# Shaping a minibinder against a DUF1579 protein

The target is a DUF1579 domain-containing protein from Qipengyuania.

Target sequence: MITTSIALLFLQAASTDAPQPATPPPPPPRCEGENYEAFDFWVGEWQVTPAAGGDPIADSRIEKVSANCAIRETWMPYRGGHGTSLSAYDPQTNNWHQLWVGARPGRVFFDGGPHEGKMILTGYWGKDAQGNSQLVRMTYSVQGDGSVRQYGQASVDHGQTWTDSFDLIYRRKDAAE

Starting binder sequence: RSIADLSYDEQLMRAGRWALKQLKAEGKPLADVTEEDARRLAQEFVEKNPGLKHSIQSFVQFFNRLVAARREEQ

Backbone model:
Amino acid sequence: MITTSIALLFLQAASTDAPQPATPPPPPPRCEGENYEAFDFWVGEWQVTPAAGGDPIADSRIEKVSANCAIRETWMPYRGGHGTSLSAYDPQTNNWHQLWVGARPGRVFFDGGPHEGKMILTGYWGKDAQGNSQLVRMTYSVQGDGSVRQYGQASVDHGQTWTDSFDLIYRRKDAAE
Amino acid sequence: RSIADLSYDEQLMRAGRWALKQLKAEGKPLADVTEEDARRLAQEFVEKNPGLKHSIQSFVQFFNRLVAARREEQ
């Protein structure tokens, strides 16, 4: 039996050798609409500060890429190494996914999606001092002043109880320019 | 409050904990969990909880990560 999963994904591509119809074929679907645009509030040039206050800790550039099918963060802390993430809505899973790769070996996969006007992404990231895996939940929300809060929580019991982890405020740099 | 009203991640975490409980009741150690187990349990969870936002595939993907995380705690 042939695996039809890839064949189904490219059924229209497999027909590219067929004679053209009397009208041109429709353009390919675009990554637009409510599901694809749910994280657009994060797009921008940002300076990032801990929510508790103090000096900024990083610059972050967040761009729509891949014909608007994904959002890329370039995380540029003033101390330490840079990191990169790619976030996208996947219609096959009907959820959002993010791959994070920092300046250390390994990667983090996050899964989630929009909920009540926020973006919530959750994934296993590291271990606590006792060797328990940490499930990290990141909640992104637009603040009243147009900044974006990234609120991080961690669970060592696979999502039953949570403690605060990191809490960051993204403020647009274009207002300073 | 219906499970379908919860955030995406809460639905995944509840499904994962439920699936682990089922496997424990079946006497299956984590080392022996298969892709077929994950799909079966995801299907059962969706059947028991109508109106969920996500595909079977998203539950399977998260559950595989949960199992991997649990295995690494040893």

Every structure and binding outcome described here comes from computation, not from experiment.

## Helix 3 and the approach to helix 1

Problem: What does S58→A/E72→D, in the binder's helix 3, do to the starting design?

Solution: The pair is expected to enhance affinity. S58 only grazes target T93 and N95, whereas A58 rests against T93. D72 keeps its backbone hydrogen bond to target K127 and adds packing and a salt bridge, so the shorter acid seems better placed for that lysine. Either substitution could be responsible, and this design becomes the reference.

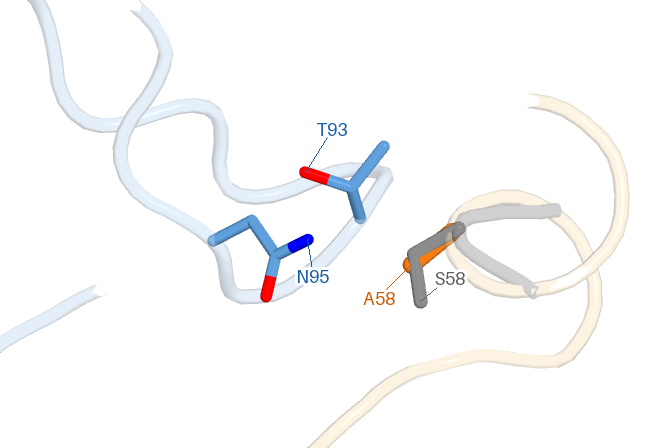
S58→A beside target T93 and N95, with the old side chain gray, the new one orange and target residues blue. Only one of the repeated predictions is pictured each time, with dashes for its possible hydrogen bonds; the description keeps to bonds found in a majority of the models.

Problem: How does Y8→E/A69→G, spanning helices 1 and 3, compare?

Solution: It is a far poorer predicted binder, with no reliable placement on the target. In the reference, Y8 lies across target N95, G112, G113 and P114, while A69 meets Y124 and hydrogen-bonds through its backbone to S133. Glutamate brings negative charge near target D111, and glycine gives up a methyl group and tends to loosen helices. Either may be the cause.

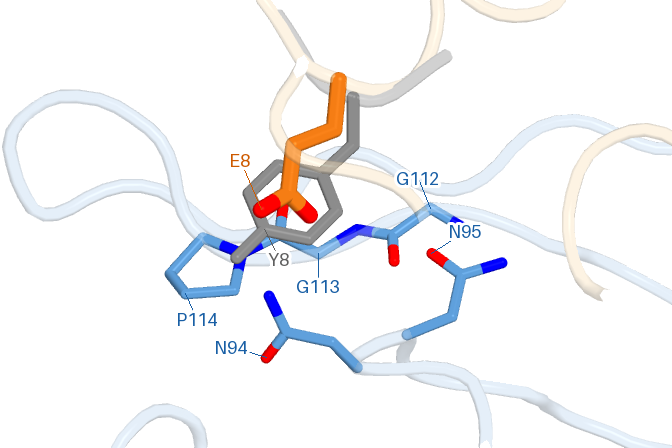
Y8→E with target N94, N95, G112, G113 and P114.

Problem: What happens with D5→S/S7→M, in the loop before helix 1?

Solution: This is predicted to impair binding severely. Position 5 only brushes target H115 either way, and M7 adds I120 to the H115 contact that serine made. Elsewhere, binder Y8 loses target N95, and binder E73 stops packing on S133. These modest shifts do not readily explain so large a drop.

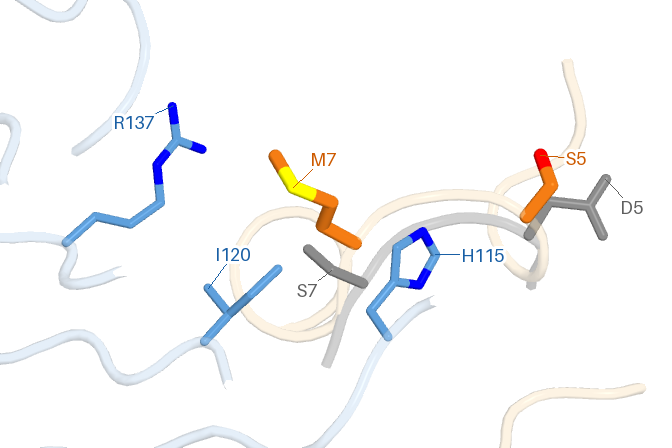
S7→M and D5→S near target H115, I120 and R137.

Problem: And the loop substitutions S7→P/H54→K?

Solution: They give a better predicted binder, which becomes the reference. Like methionine, P7 reaches target H115 and I120, but its compact ring may also stiffen the entry to helix 1. K54 retains histidine's packing and hydrogen bond with target N95 and adds a hydrogen bond to the N94 backbone. The gain comes even though binder Y8 loses N95, and binder K53 and S55 lose backbone hydrogen bonds to N94 and T93.

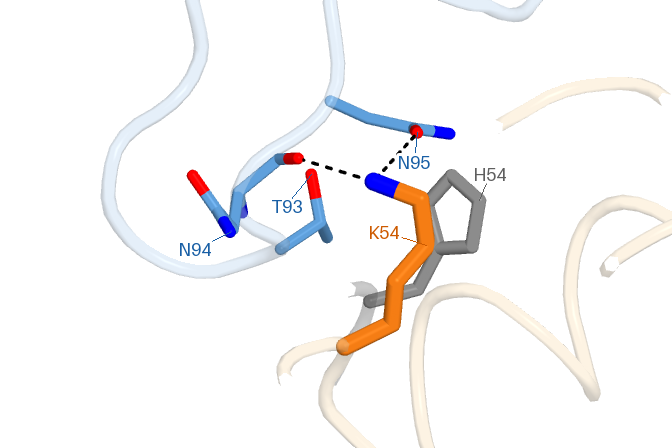
H54→K beside target T93, N94 and N95.

## The strands around target D111, T122 and Y124

Problem: What follows from D5→M/R65→E, which reverses a charge in helix 3?

Solution: The design is expected to reduce affinity. R65 lies against target F109 and D111 and forms a salt bridge with the latter. E65 keeps F109 but pairs with target R107 instead. Since position 5 still hardly meets the target, the likelier explanation is that the new ion pair is a poor replacement for the old.

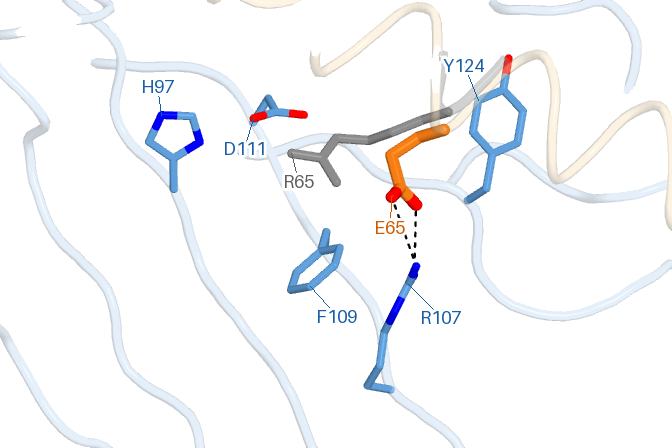
R65→E among target H97, R107, F109, D111 and Y124.

Problem: How does the binder fare with D9→H/D72→I?

Solution: Predicted binding is strongly impaired. H9 contacts target I120, T122 and R137 but lacks aspartate's hydrogen bond to T122, and binder P7 loses I120. I72 keeps only the backbone hydrogen bond to target K127, giving up the packing and salt bridge. Crowding at position 9 and lost charge pairing at 72 are both plausible costs.

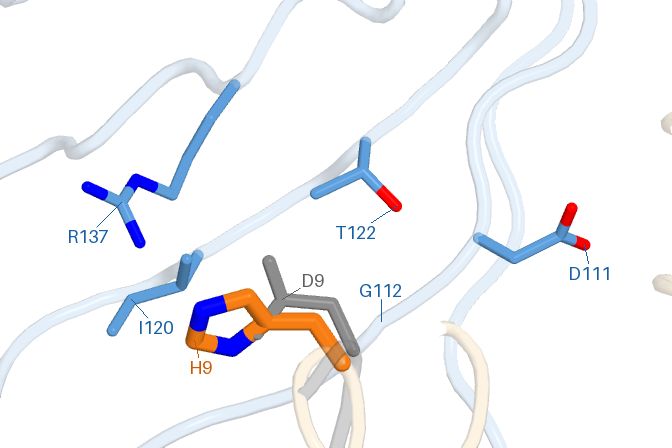
D9→H with target D111, G112, I120, T122 and R137.

Problem: What about D5→S/Q57→Y/L66→W, which puts aromatic rings in helix 3?

Solution: The result is a poorer predicted binder. Y57 sits on target T93, as glutamine did. W66 keeps leucine's contact with target Y124, hydrogen-bonds to it and reaches H158. Despite some other new hydrogen bonds, helix 1 loses ground: binder M13 leaves target L135, and R17 leaves H158. The bulky indole may be displacing its neighbours.

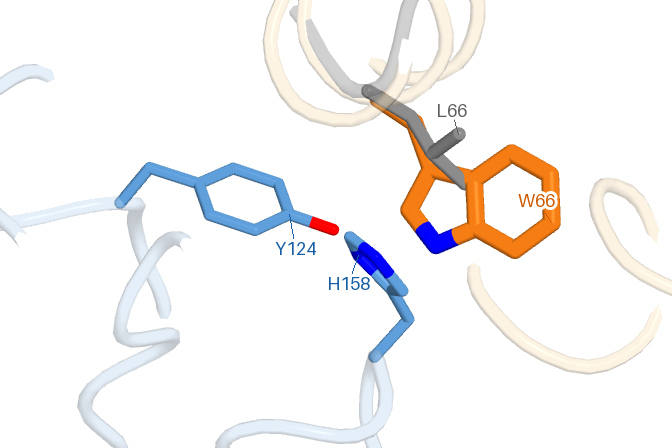
L66→W beside target Y124 and H158.

Problem: Where does A38→L/A58→S/R65→Y leave the design?

Solution: It is expected to reduce affinity sharply. Position 38, in helix 2, has no lasting target contact, and serine at 58 again only skims T93 and N95. Y65 packs against target F109 and Y124 but abandons D111, while binder K54 and S55 lose hydrogen bonds to N95 and Q92. Aromatic packing apparently cannot offset these combined losses.

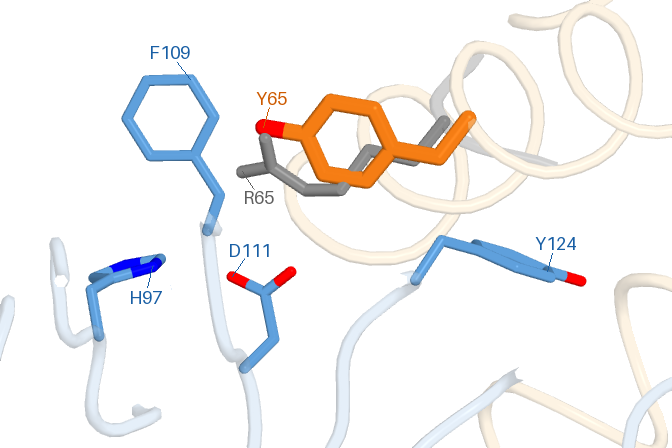
R65→Y among target H97, F109, D111 and Y124.

Problem: What if threonines replace arginines in helices 1 and 3, as R17→T/R65→T?

Solution: This is a much poorer predicted binder, and its position on the target is uncertain. In the reference, R17 contacts target H158 and Q160 and hydrogen-bonds to the H158 backbone, while R65 pairs with D111. Threonine is short, uncharged and ill suited to helices, so it probably fills neither role.

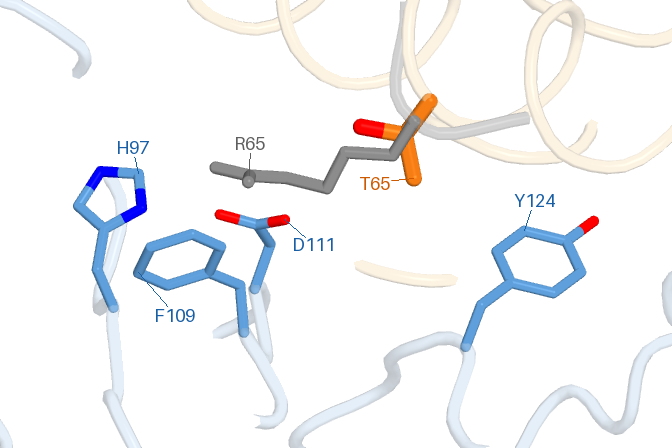
R65→T with target H97, F109, D111 and Y124.

Problem: How do the conservative substitutions D9→E/L66→I perform?

Solution: They are predicted to impair binding. E9 trades the hydrogen bond to target T122 for a salt bridge with R137 and wider packing that includes I120. I66 touches target Y124, as leucine did. The contacts offer no clear explanation, though the longer acid may fit awkwardly, and isoleucine's branching is less comfortable in a helix.

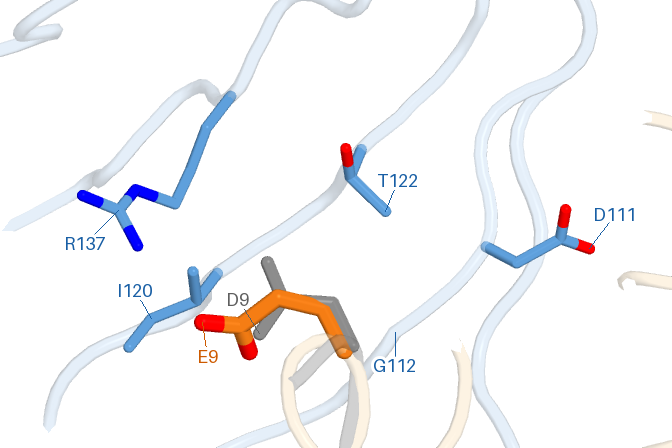
D9→E with target D111, G112, I120, T122 and R137.

## The patches around target N94 and H158

Problem: What is the effect of A4→S/Y8→K/R70→L?

Solution: The trio is expected to enhance affinity and is carried forward as the reference. Position 4 stays off the interface. K8 keeps tyrosine's contacts with target G112 and G113, adds N95 and hydrogen-bonds to the N94 backbone; its positive charge may also suit nearby D111. L70 rests on target H158, as arginine did. Binder L12 gains D111 and A58 gains N95, while K54 and S55 lose hydrogen bonds. The credit cannot be assigned to one substitution.

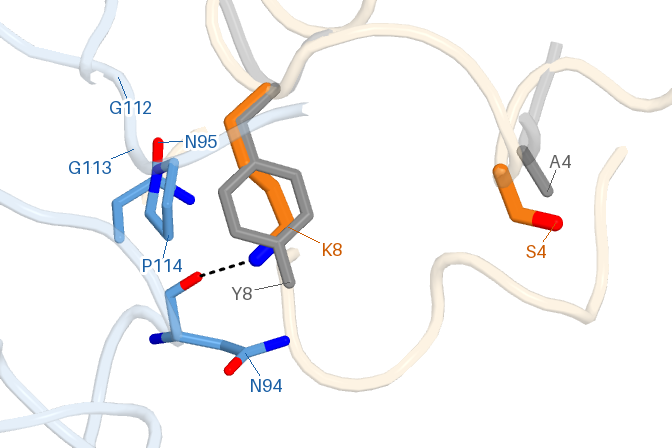
Y8→K and A4→S, shown with target N94, N95, G112, G113 and P114.

Problem: Does D9→S/A68→E change the picture?

Solution: Predicted affinity is essentially unchanged, and the reference stays. S9 packs against target I120 and T122 without aspartate's hydrogen bond, which suggests that bond is dispensable. E68 forms a salt bridge with target R107 where alanine had no steady contact. An exposed ion pair may be worth little, or the substitutions may cancel.

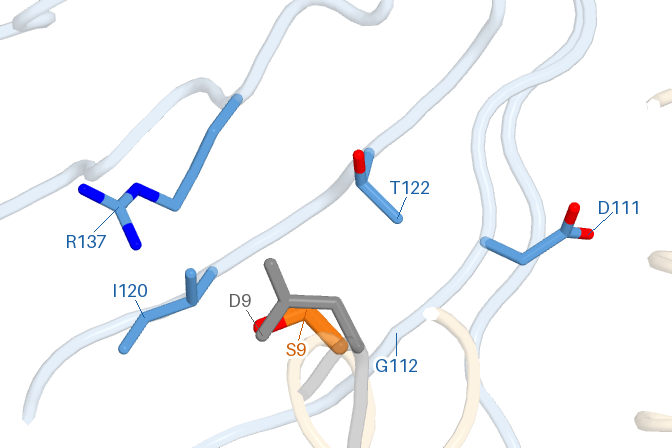
D9→S with target D111, G112, I120, T122 and R137.

Problem: What comes of the adjacent helix 3 substitutions A69→Y/L70→T?

Solution: They make a poorer predicted binder. Y69 keeps alanine's contacts with target Y124 and S133 and adds a backbone hydrogen bond to K127. However, binder D72 loses its own hydrogen bond and salt bridge to K127, T70 only grazes target H158, and binder L66 leaves that histidine. A large residue beside a shortened one may shift this end of the helix.

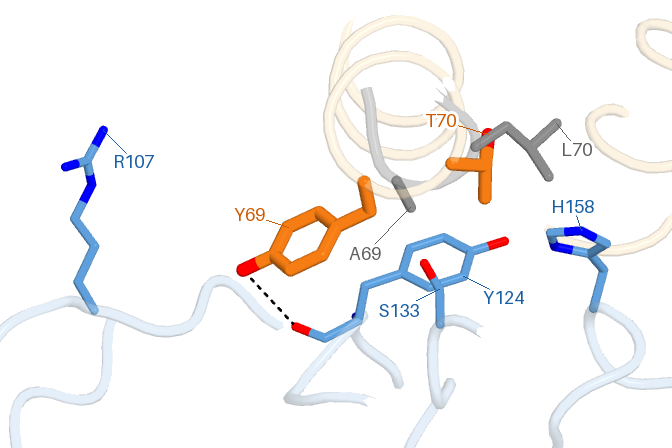
A69→Y and L70→T among target R107, Y124, S133 and H158.

Problem: How does D9→S/M13→I/F59→L/L66→K compare with the reference?

Solution: It is predicted to improve binding and becomes the reference. S9 again meets target I120 and T122. I13 keeps methionine's nonpolar partners, target L135 and W162, and adds G159. K66 lies against target Y124 and H158 as leucine did, presumably using its long hydrocarbon stem. Position 59 has no steady target contact, but neighbouring binder F62 gains T122. Binder K8 and R17 lose their hydrogen bonds to the target backbone, so closer packing may be the source of the gain.

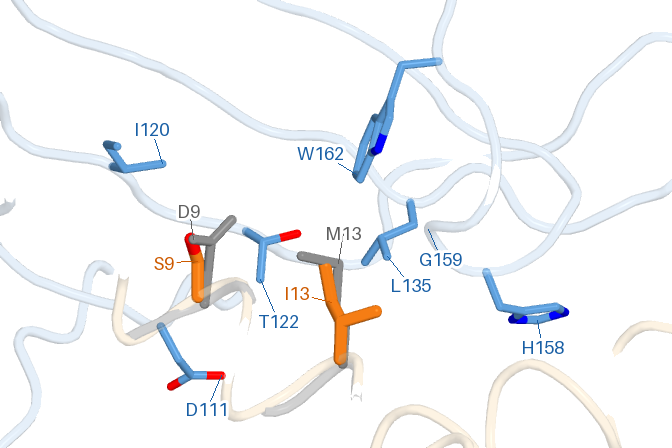
M13→I and D9→S with target D111, I120, T122, L135, H158, G159 and W162.

## The surfaces near target K127 and W162

Problem: What happens when charges change at both ends, with K8→D/E10→L/D72→A/E73→R?

Solution: The design is expected to reduce affinity drastically, and no dependable complex emerges. E10 hardly touches target R137, but the others matter more at the interface: K8 packs on target N94, N95 and G112, D72 pairs with K127, and E73 hydrogen-bonds to the S133 backbone. An acid near target D111 and a base near K127 could both be repelled.

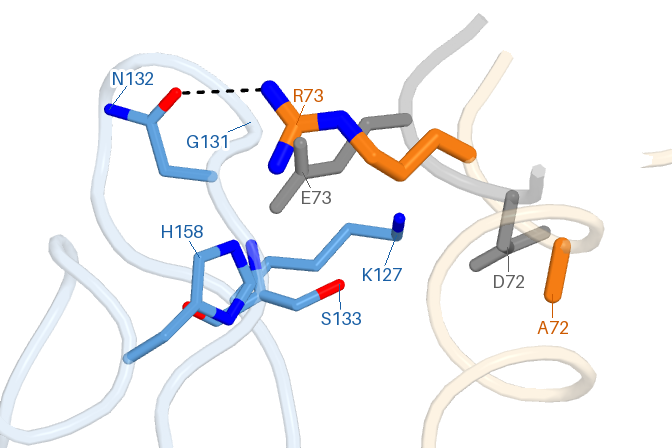
E73→R and D72→A near target K127, G131, N132, S133 and H158.

Problem: What about I13→H/R65→V, in helices 1 and 3?

Solution: Predicted binding is greatly impaired, and the binder cannot be placed with confidence. Polar histidine seems a poor match for the patch of target L135, G159 and W162 that I13 covers. Valine cannot reproduce the R65 salt bridge to target D111. Either loss could contribute.

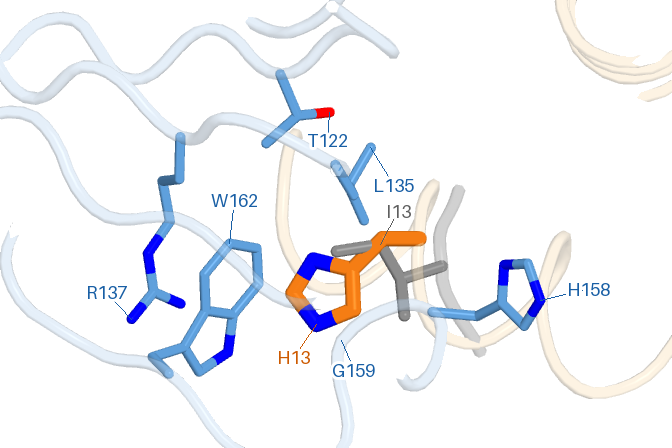
I13→H with target T122, L135, R137, H158, G159 and W162.

Problem: How does A58→Q/E73→Y fare in helix 3?

Solution: It is a far poorer predicted binder. Q58 keeps alanine's contacts with target T93 and N95 and adds a hydrogen bond to N95. Y73 gives up target S133, instead touching K127, G131 and N132 and hydrogen-bonding to N132. Binder K8 and R17 regain hydrogen bonds, but K8, I13 and Q57 each lose some packing. The larger side chains may disturb how the helices sit, though the contacts alone do not explain the size of the drop.

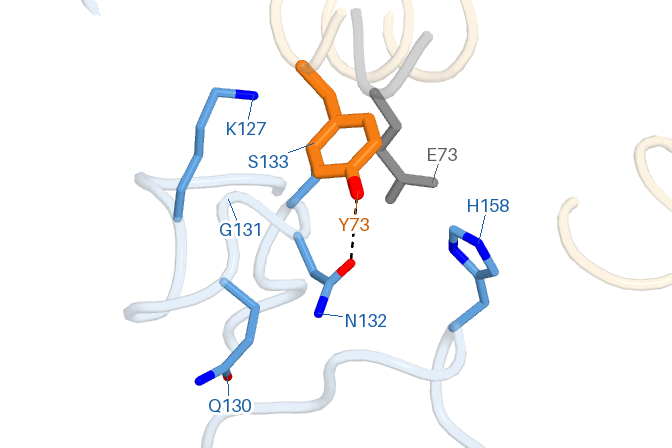
E73→Y beside target K127, Q130, G131, N132, S133 and H158.

## What the target wants

The best design carries A4→S/S7→P/Y8→K/D9→S/M13→I/H54→K/S58→A/F59→L/L66→K/R70→L/E72→D. It is a far better predicted binder than the starting design, and its interface is modelled with confidence.

Final binder sequence: RSISDLPKSEQLIRAGRWALKQLKAEGKPLADVTEEDARRLAQEFVEKNPGLKKSIQALVQFFNRKVAALRDEQ

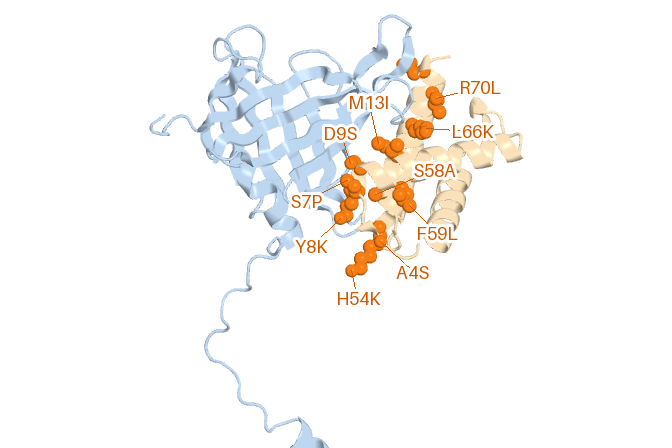
The whole final complex, with the target pale blue, the binder pale orange and side chains that differ from the start as orange spheres.

Because substitutions always came in groups, the preferences at single positions are inferences. In and just before the binder's helix 1, the predictions favor proline at 7 against target H115 and I120, lysine at 8 along N94, N95 and G112, a small residue at 9 by T122, and a hydrophobic one at 13 over L135 and W162.

Along helix 3, they favor alanines at 58 and 69, against target T93 and Y124, with binder F62 covering T122, Y124 and L135. Lysine or leucine at 66 and leucine at 70 suit the surface around target Y124 and H158. Binder R65 should stay paired with target D111, since every design replacing it is a poorer predicted binder. The favored acids are D72, facing target K127, and E73, at the S133 backbone.

The predictions argue against acids at binder position 8, larger residues at 9, 58 and 69, tryptophan at 66, and replacing the acids at 72 and 73 with nonpolar, aromatic or basic residues. Extra hydrogen bonds or salt bridges are no guarantee of better predicted binding, especially when existing contacts are lost to make them.